User: What is the target, and where does the binder sit on it?

Model: It is an ANTAR domain-containing protein from Mycobacteriaceae, possibly just one domain of it. The binder, a nanobody, is modelled against a mostly helical surface with both charged and nonpolar side chains.

User: The target sequence is: MHAQATRTELDTAVGVLMGRRHCSAATAFAEIAEAARQTGIGATALSRALISLASGVSGRFDHRDEVESRWGEVLGLAKRAGGPDPSSDVSSAASR

The starting nanobody is: EVQLVESGGGLVQAGGSLRLSCVASGIFSDIDTAAWYRQPPGNERDWVATIYSGTITYADSVKGRFTVSRDNAKNTLYLQMNSLEPEDTATYYCWDILENIWGQGTLVTVSS

Computed backbone of the complex, before any changes:
Amino acid sequence: MHAQATRTELDTAVGVLMGRRHCSAATAFAEIAEAARQTGIGATALSRALISLASGVSGRFDHRDEVESRWGEVLGLAKRAGGPDPSSDVSSAASR
Amino acid sequence: EVQLVESGGGLVQAGGSLRLSCVASGIFSDIDTAAWYRQPPGNERDWVATIYSGTITYADSVKGRFTVSRDNAKNTLYLQMNSLEPEDTATYYCWDILENIWGQGTLVTVSS
């Protein structure tokens, strides 16, 4: 058996976003998938980082800056990390 | 290392059908969290369909004509394309969303 358990992390991250955005699982998944497409970071790695951020891990973990920039505010975290740059206000459009 | 290889593209007349395959080789992610995209000539990649958690969703432009399926024993994702139209002409890619791996693509040309 391939010892990869990455689907559990994705499903957990989807649940975190569902609860915070009050949206469907499909909508939450689409948000994570679009982040993966835009960044080149796989959804597994993004999900692990999002879970770490949501669970209050202090200190460094892979992709912390990326997930804090994207989801820090929706998680209710203090904006000490600098937040998204307002100059890219059309960034919400995923693919065309 | 993981690679995705699309195949089954070719030239087909409008109204025709093709079945594309996406085969994962090497160390695999689950292909039940994956998508099909297409890139028409001179344009950006457009979403076609996604499989996630046993649910398959389709872009409106292909709904009812295209069907995604998988064969777990072969670690293969399929795209059955029916009632093809010239605007379906594109390079078709599969995407492993978990690990962010794209195939090299297979060209579909639909002639009128």

How should I read the results?

Model: Every structure and binding outcome here is computed, not measured. Numbering runs sequentially along each chain, with no antibody scheme. Each design is compared with the parent sequence, meaning the best so far.

User: The first design has Y52K, S53D, I97M and E99Y. In CDR2, Y52 packs against target R7, L10 and F29 and hydrogen-bonds to D11, while S53 hydrogen-bonds to R7. In CDR3, I97 meets target F29, A33 and the A43 backbone, and E99 only grazes the target. Do these substitutions weaken the interaction?

Model: Yes, the predicted interaction is far weaker, so the parent sequence stays. No reliable pose emerges, and no single substitution can be blamed.

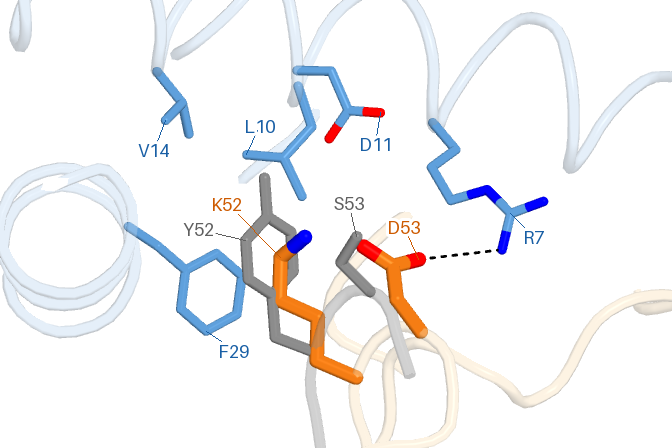
Y52K and S53D near target R7, L10, D11, V14 and F29, with old side chains gray, new ones orange and target residues blue. These views use one predicted model apiece and draw its polar contacts as dashes; the text goes by what most predictions agree on, which may be fewer bonds.

User: T55 in CDR2 has no stable contact with the target. Is T55D a good or bad idea for binding?

Model: A bad idea here, as predicted binding drops. D55 finds no partner either, and binder E99 gains a hydrogen bond to target H2. These contacts don't explain the loss.

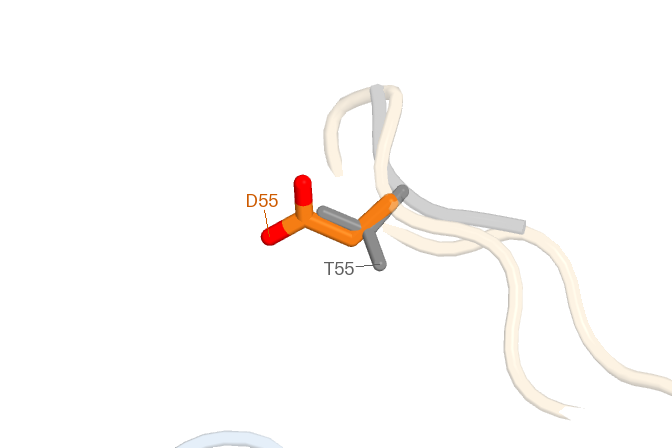
T55D, with no target residue close enough to draw.

User: T33 in CDR1 rests against target F29. Does T33S weaken binding?

Model: Yes, in the prediction it does. Serine still reaches F29, but binder I97 and L98 lose their backbone hydrogen bonds to target A43, despite new contacts elsewhere. Threonine's methyl group may help hold this arrangement together.

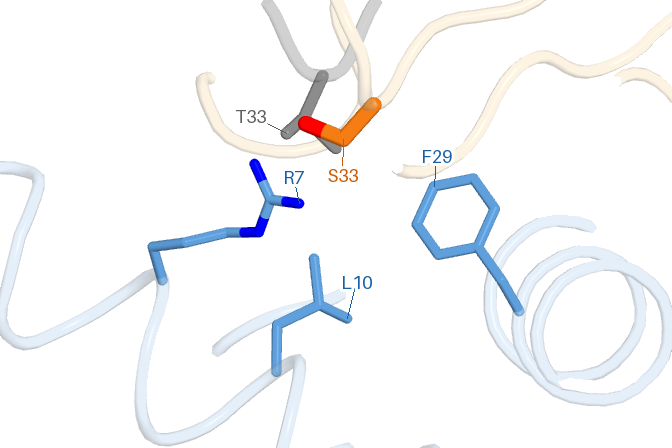
T33S beside target R7, L10 and F29.

User: Suppose Y52R replaced the tyrosine that touches target R7, L10, D11 and F29. Would this be a poorer binder?

Model: No, it is predicted to be about as good, and the parent sequence is kept. Arginine forms a salt bridge with D11 and still lies against F29, but gives up R7 and L10. The charge pairing probably offsets the lost ring packing.

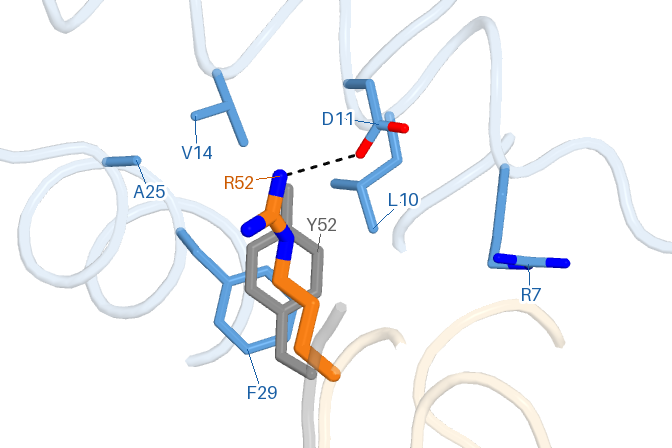
Y52R among target R7, L10, D11, V14, A25 and F29.

User: L98 in CDR3 packs against target L10, and its backbone hydrogen-bonds to A43 and T44. Does L98I improve recognition?

Model: No, modelled recognition worsens. Isoleucine touches target R7 and L10, but those backbone bonds vanish, as do the ones made by binder I97 and N100. Branching next to the backbone may fit this loop poorly.

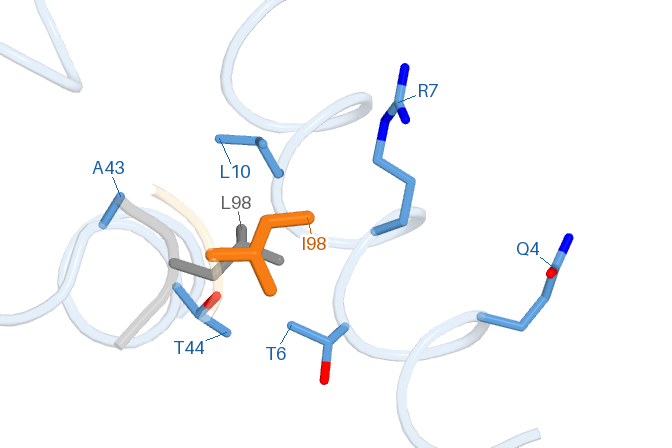
L98I near target R7, L10, A43 and T44.

User: Take Y52R, S53D and E99L. Y52 and S53 both contact target R7, with Y52 also reaching L10, D11 and F29, while E99 skims T6, G42 and T44. Would binding be unaffected?

Model: No, predicted binding falls sharply, even though R52 forms a salt bridge with target D11 and D53 forms one with R7. L99 only brushes G42. Y52R alone is neutral, which points to the other substitutions or the combination, but the contacts offer no clear cause.

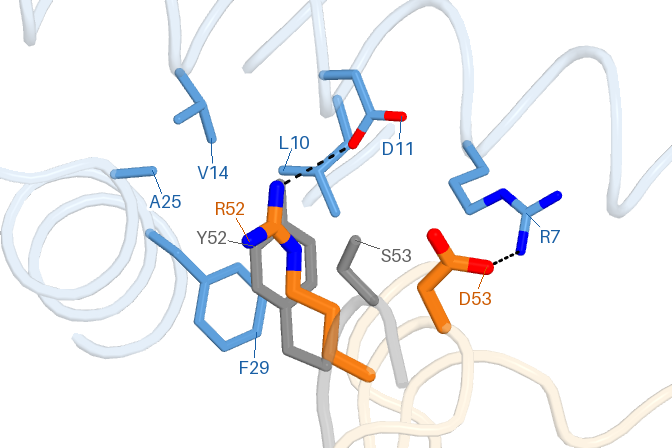
Y52R and S53D near target R7, D11 and F29.

User: Now D30G, Y52R and L98T. D30 in CDR1 has no lasting contact, Y52 sits by target D11 and F29, and L98 holds L10, A43 and T44. Do these weaken the interaction?

Model: Yes, greatly, according to the model. G30 stays out of contact and R52 again pairs with D11. T98 keeps the backbone bond to A43 but loses T44 and trades L10 for T6. Like isoleucine, threonine branches early and may fit badly, though glycine's flexibility could also matter.

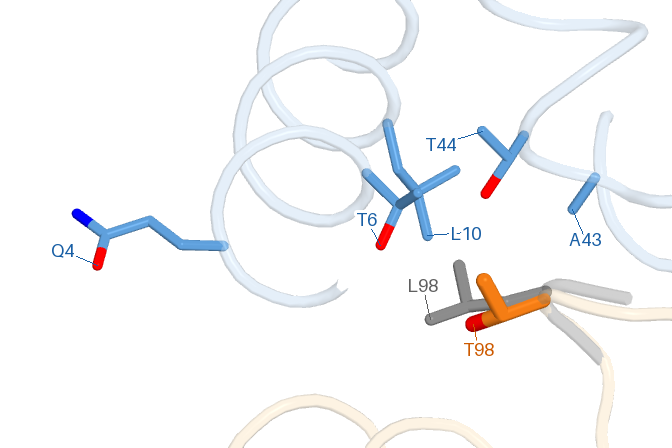
L98T near target T6, L10, A43 and T44.

User: F28 in CDR1 just brushes target Q4. Is F28Y a good or bad idea?

Model: A good idea, since predicted affinity rises, and this becomes the parent sequence. Tyrosine packs against target M1 and H2. Its hydroxyl may suit that exposed chain end while preserving an aromatic surface.

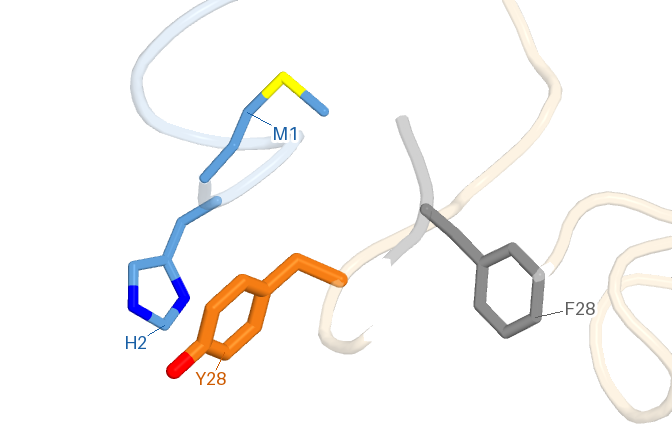
F28Y beside target M1 and H2.

User: With Y28 in place, binder T33 still rests on target F29. Does T33S weaken binding here?

Model: Yes, and the predicted loss is large. Serine keeps F29, but again binder I97 and L98 let go of the target A43 backbone, and Y52 slips from L10, now toward V14 and A25. The methyl group seems to matter indirectly, by positioning other residues.

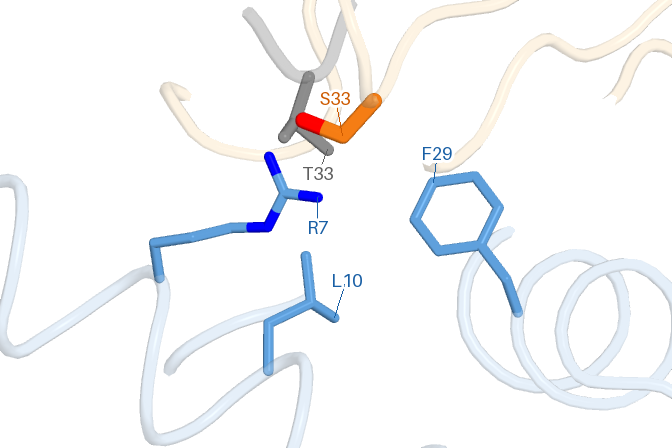
T33S on the Y28 parent sequence, near target R7, L10 and F29.

User: T57 in CDR2 makes no consistent contact. Suppose T57A were present. Would the binder be poorer?

Model: Yes, it is expected to be poorer. The pose shifts, bringing A57 against target A26, and binder W47 and T50 against A30. Meanwhile CDR3 loses its backbone bonds to target A43, and the new packing apparently fails to compensate.

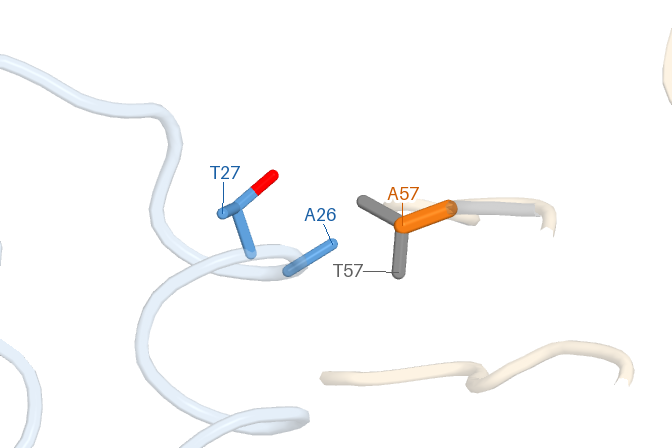
T57A near target A26 and T27, with the old binder laid onto the new pose.

User: Consider Y28D, S53N, I97V and E99P. Y28 touches target M1 and H2, S53 bonds to R7, I97 meets F29, A33 and A43, and E99 now touches M1. Does recognition improve?

Model: No, computed recognition declines and the pose moves. N53 keeps R7, and V97 keeps F29 and A33. But D28 barely reaches M1, P99 has no steady contact, and CDR3's backbone bonds to A43 and T44 are lost. Removing the helpful tyrosine plausibly contributes, though nothing isolates it.

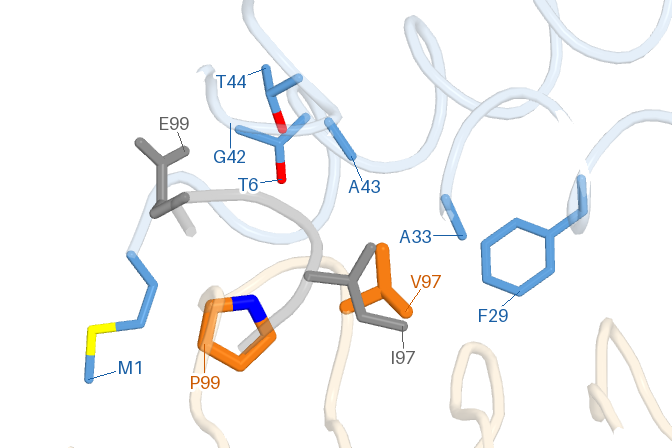
I97V and E99P near target M1, F29, A33, A43 and T44.

User: What about T55D, T57A and I97V together? Neither threonine has a steady contact, and I97 meets target F29, A33 and A43. Would binding be unaffected?

Model: No, predicted binding rises, and all three substitutions join the parent sequence. In a shifted pose, D55 hydrogen-bonds to the target A26 backbone, D55 and A57 pack against A26, and V97 keeps F29 and A33. Binder T33 gains target R7 and L10, and binder Y37 bonds to target E34, while CDR3 gives up its backbone bonds.

T55D and T57A each lower predicted binding when tried separately, so the gain seems to depend on the combination. Perhaps the shift gives aspartate the partner it previously lacked.

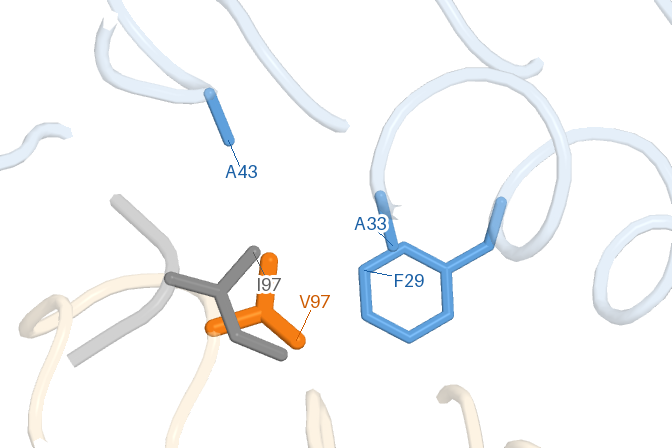
I97V near target F29, A33 and A43.

User: Binder T33 now packs against target R7, L10 and F29. Does T33S weaken this interaction?

Model: No, the predicted interaction is essentially unchanged, and T33 stays. Serine retains only F29. The earlier T33S penalties come with losing the backbone bonds to target A43. This parent sequence already lacks them, which may explain its tolerance.

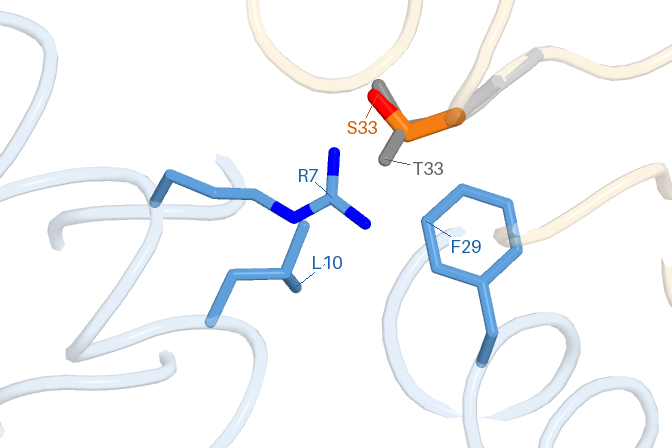
T33S in the shifted pose, near target R7, L10 and F29.

User: Next are Y52V, D55E, W95F and L98Y. Y52 contacts target L10, D11, V14, A25 and F29, and D55 holds A26. In CDR3, W95 covers target A33, A36 and R37, and L98 touches R7. Good or bad idea?

Model: A bad one, with far lower predicted binding and no dependable pose. Shrinking the aromatic side chains at 52 and 95 probably strips away packing, but the four effects cannot be separated.

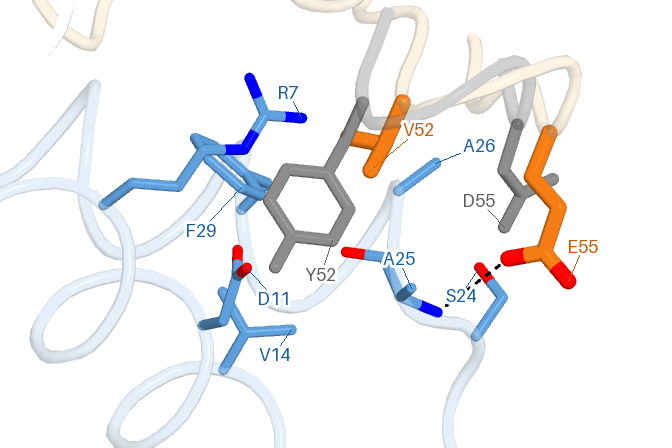
Y52V and D55E near target D11, V14, A25, A26 and F29.

User: Take A34M in CDR1 with S53N, G54D and I56T in CDR2. A34 grazes target F29, S53 bonds to R7, G54 has no stable contact, and I56 grazes A26. Do they weaken binding?

Model: No, they strengthen it in the prediction, and all four enter the parent sequence. Their own contacts hardly change. Binder A57 gains target T27, while binder D32 loses its salt bridge to R7. The contacts leave the gain unexplained, although a better-settled CDR2 is one possibility.

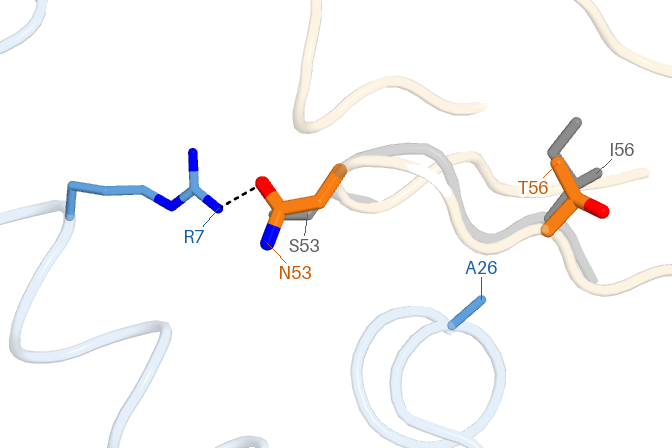
S53N and I56T near target R7 and A26.

User: N53 hydrogen-bonds to target R7. Suppose N53Y were present. Would the binder be poorer?

Model: No, it is modelled as about equally good, so N53 stays. Tyrosine packs against and hydrogen-bonds to target R7 and D11, and binder D30 gains a salt bridge to R7. However, binder T33 loses R7 and Y52 loses L10, so the changes may cancel.

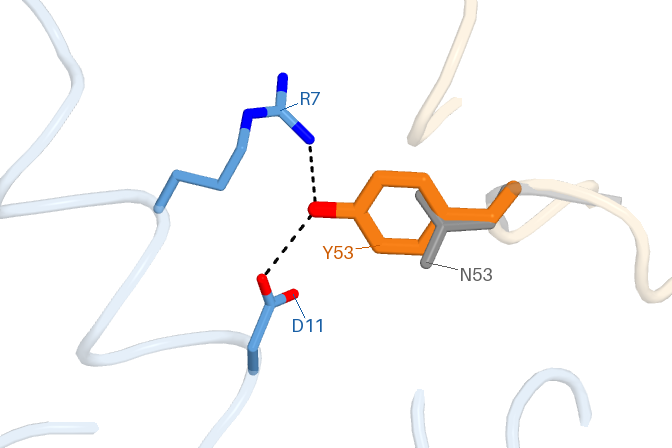
N53Y beside target R7 and D11.

User: Which design is best overall?

Model: The one carrying F28Y, A34M, S53N, G54D, T55D, I56T, T57A and I97V. It has a confidently modelled interface and is predicted to bind far better than the start.

Its sequence is: EVQLVESGGGLVQAGGSLRLSCVASGIYSDIDTMAWYRQPPGNERDWVATIYNDDTAYADSVKGRFTVSRDNAKNTLYLQMNSLEPEDTATYYCWDVLENIWGQGTLVTVSS

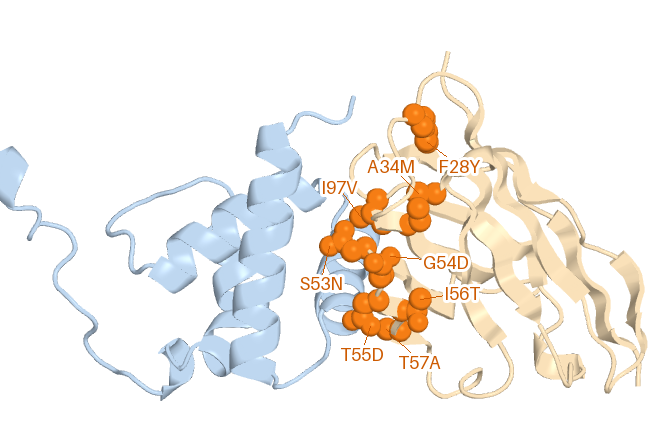
The final complex, with the target pale blue, the binder pale orange and side chains that differ from the start as orange spheres.

User: What does this target want from a binder?

Model: The predictions favor nonpolar packing around target L10, F29 and A33, supplied by binder T33, Y52, V97 and L98. Position 52 suits a long side chain that reaches F29 and also bonds to D11. Tyrosine does both, and arginine matches it in the starting design. Position 53 offers a hydrogen bond to target R7, and tyrosine is preferred over phenylalanine at 28.

Around target A25 to T27, they favor a backbone-bonding aspartate at 55 and a small alanine at 57, introduced together with V97. Binder W95, Y37 and W102 lay aromatic surfaces against target R37, while binder E44 pairs with its charge and Y37 bonds to target E34.

They argue against early-branching residues at 98 and serine at 33 while CDR3 bonds to the target backbone, and against replacing several central contacts at once. Added salt bridges or extra contacts do not by themselves ensure better predicted binding, so each substitution needs judging in the pose its parent sequence adopts.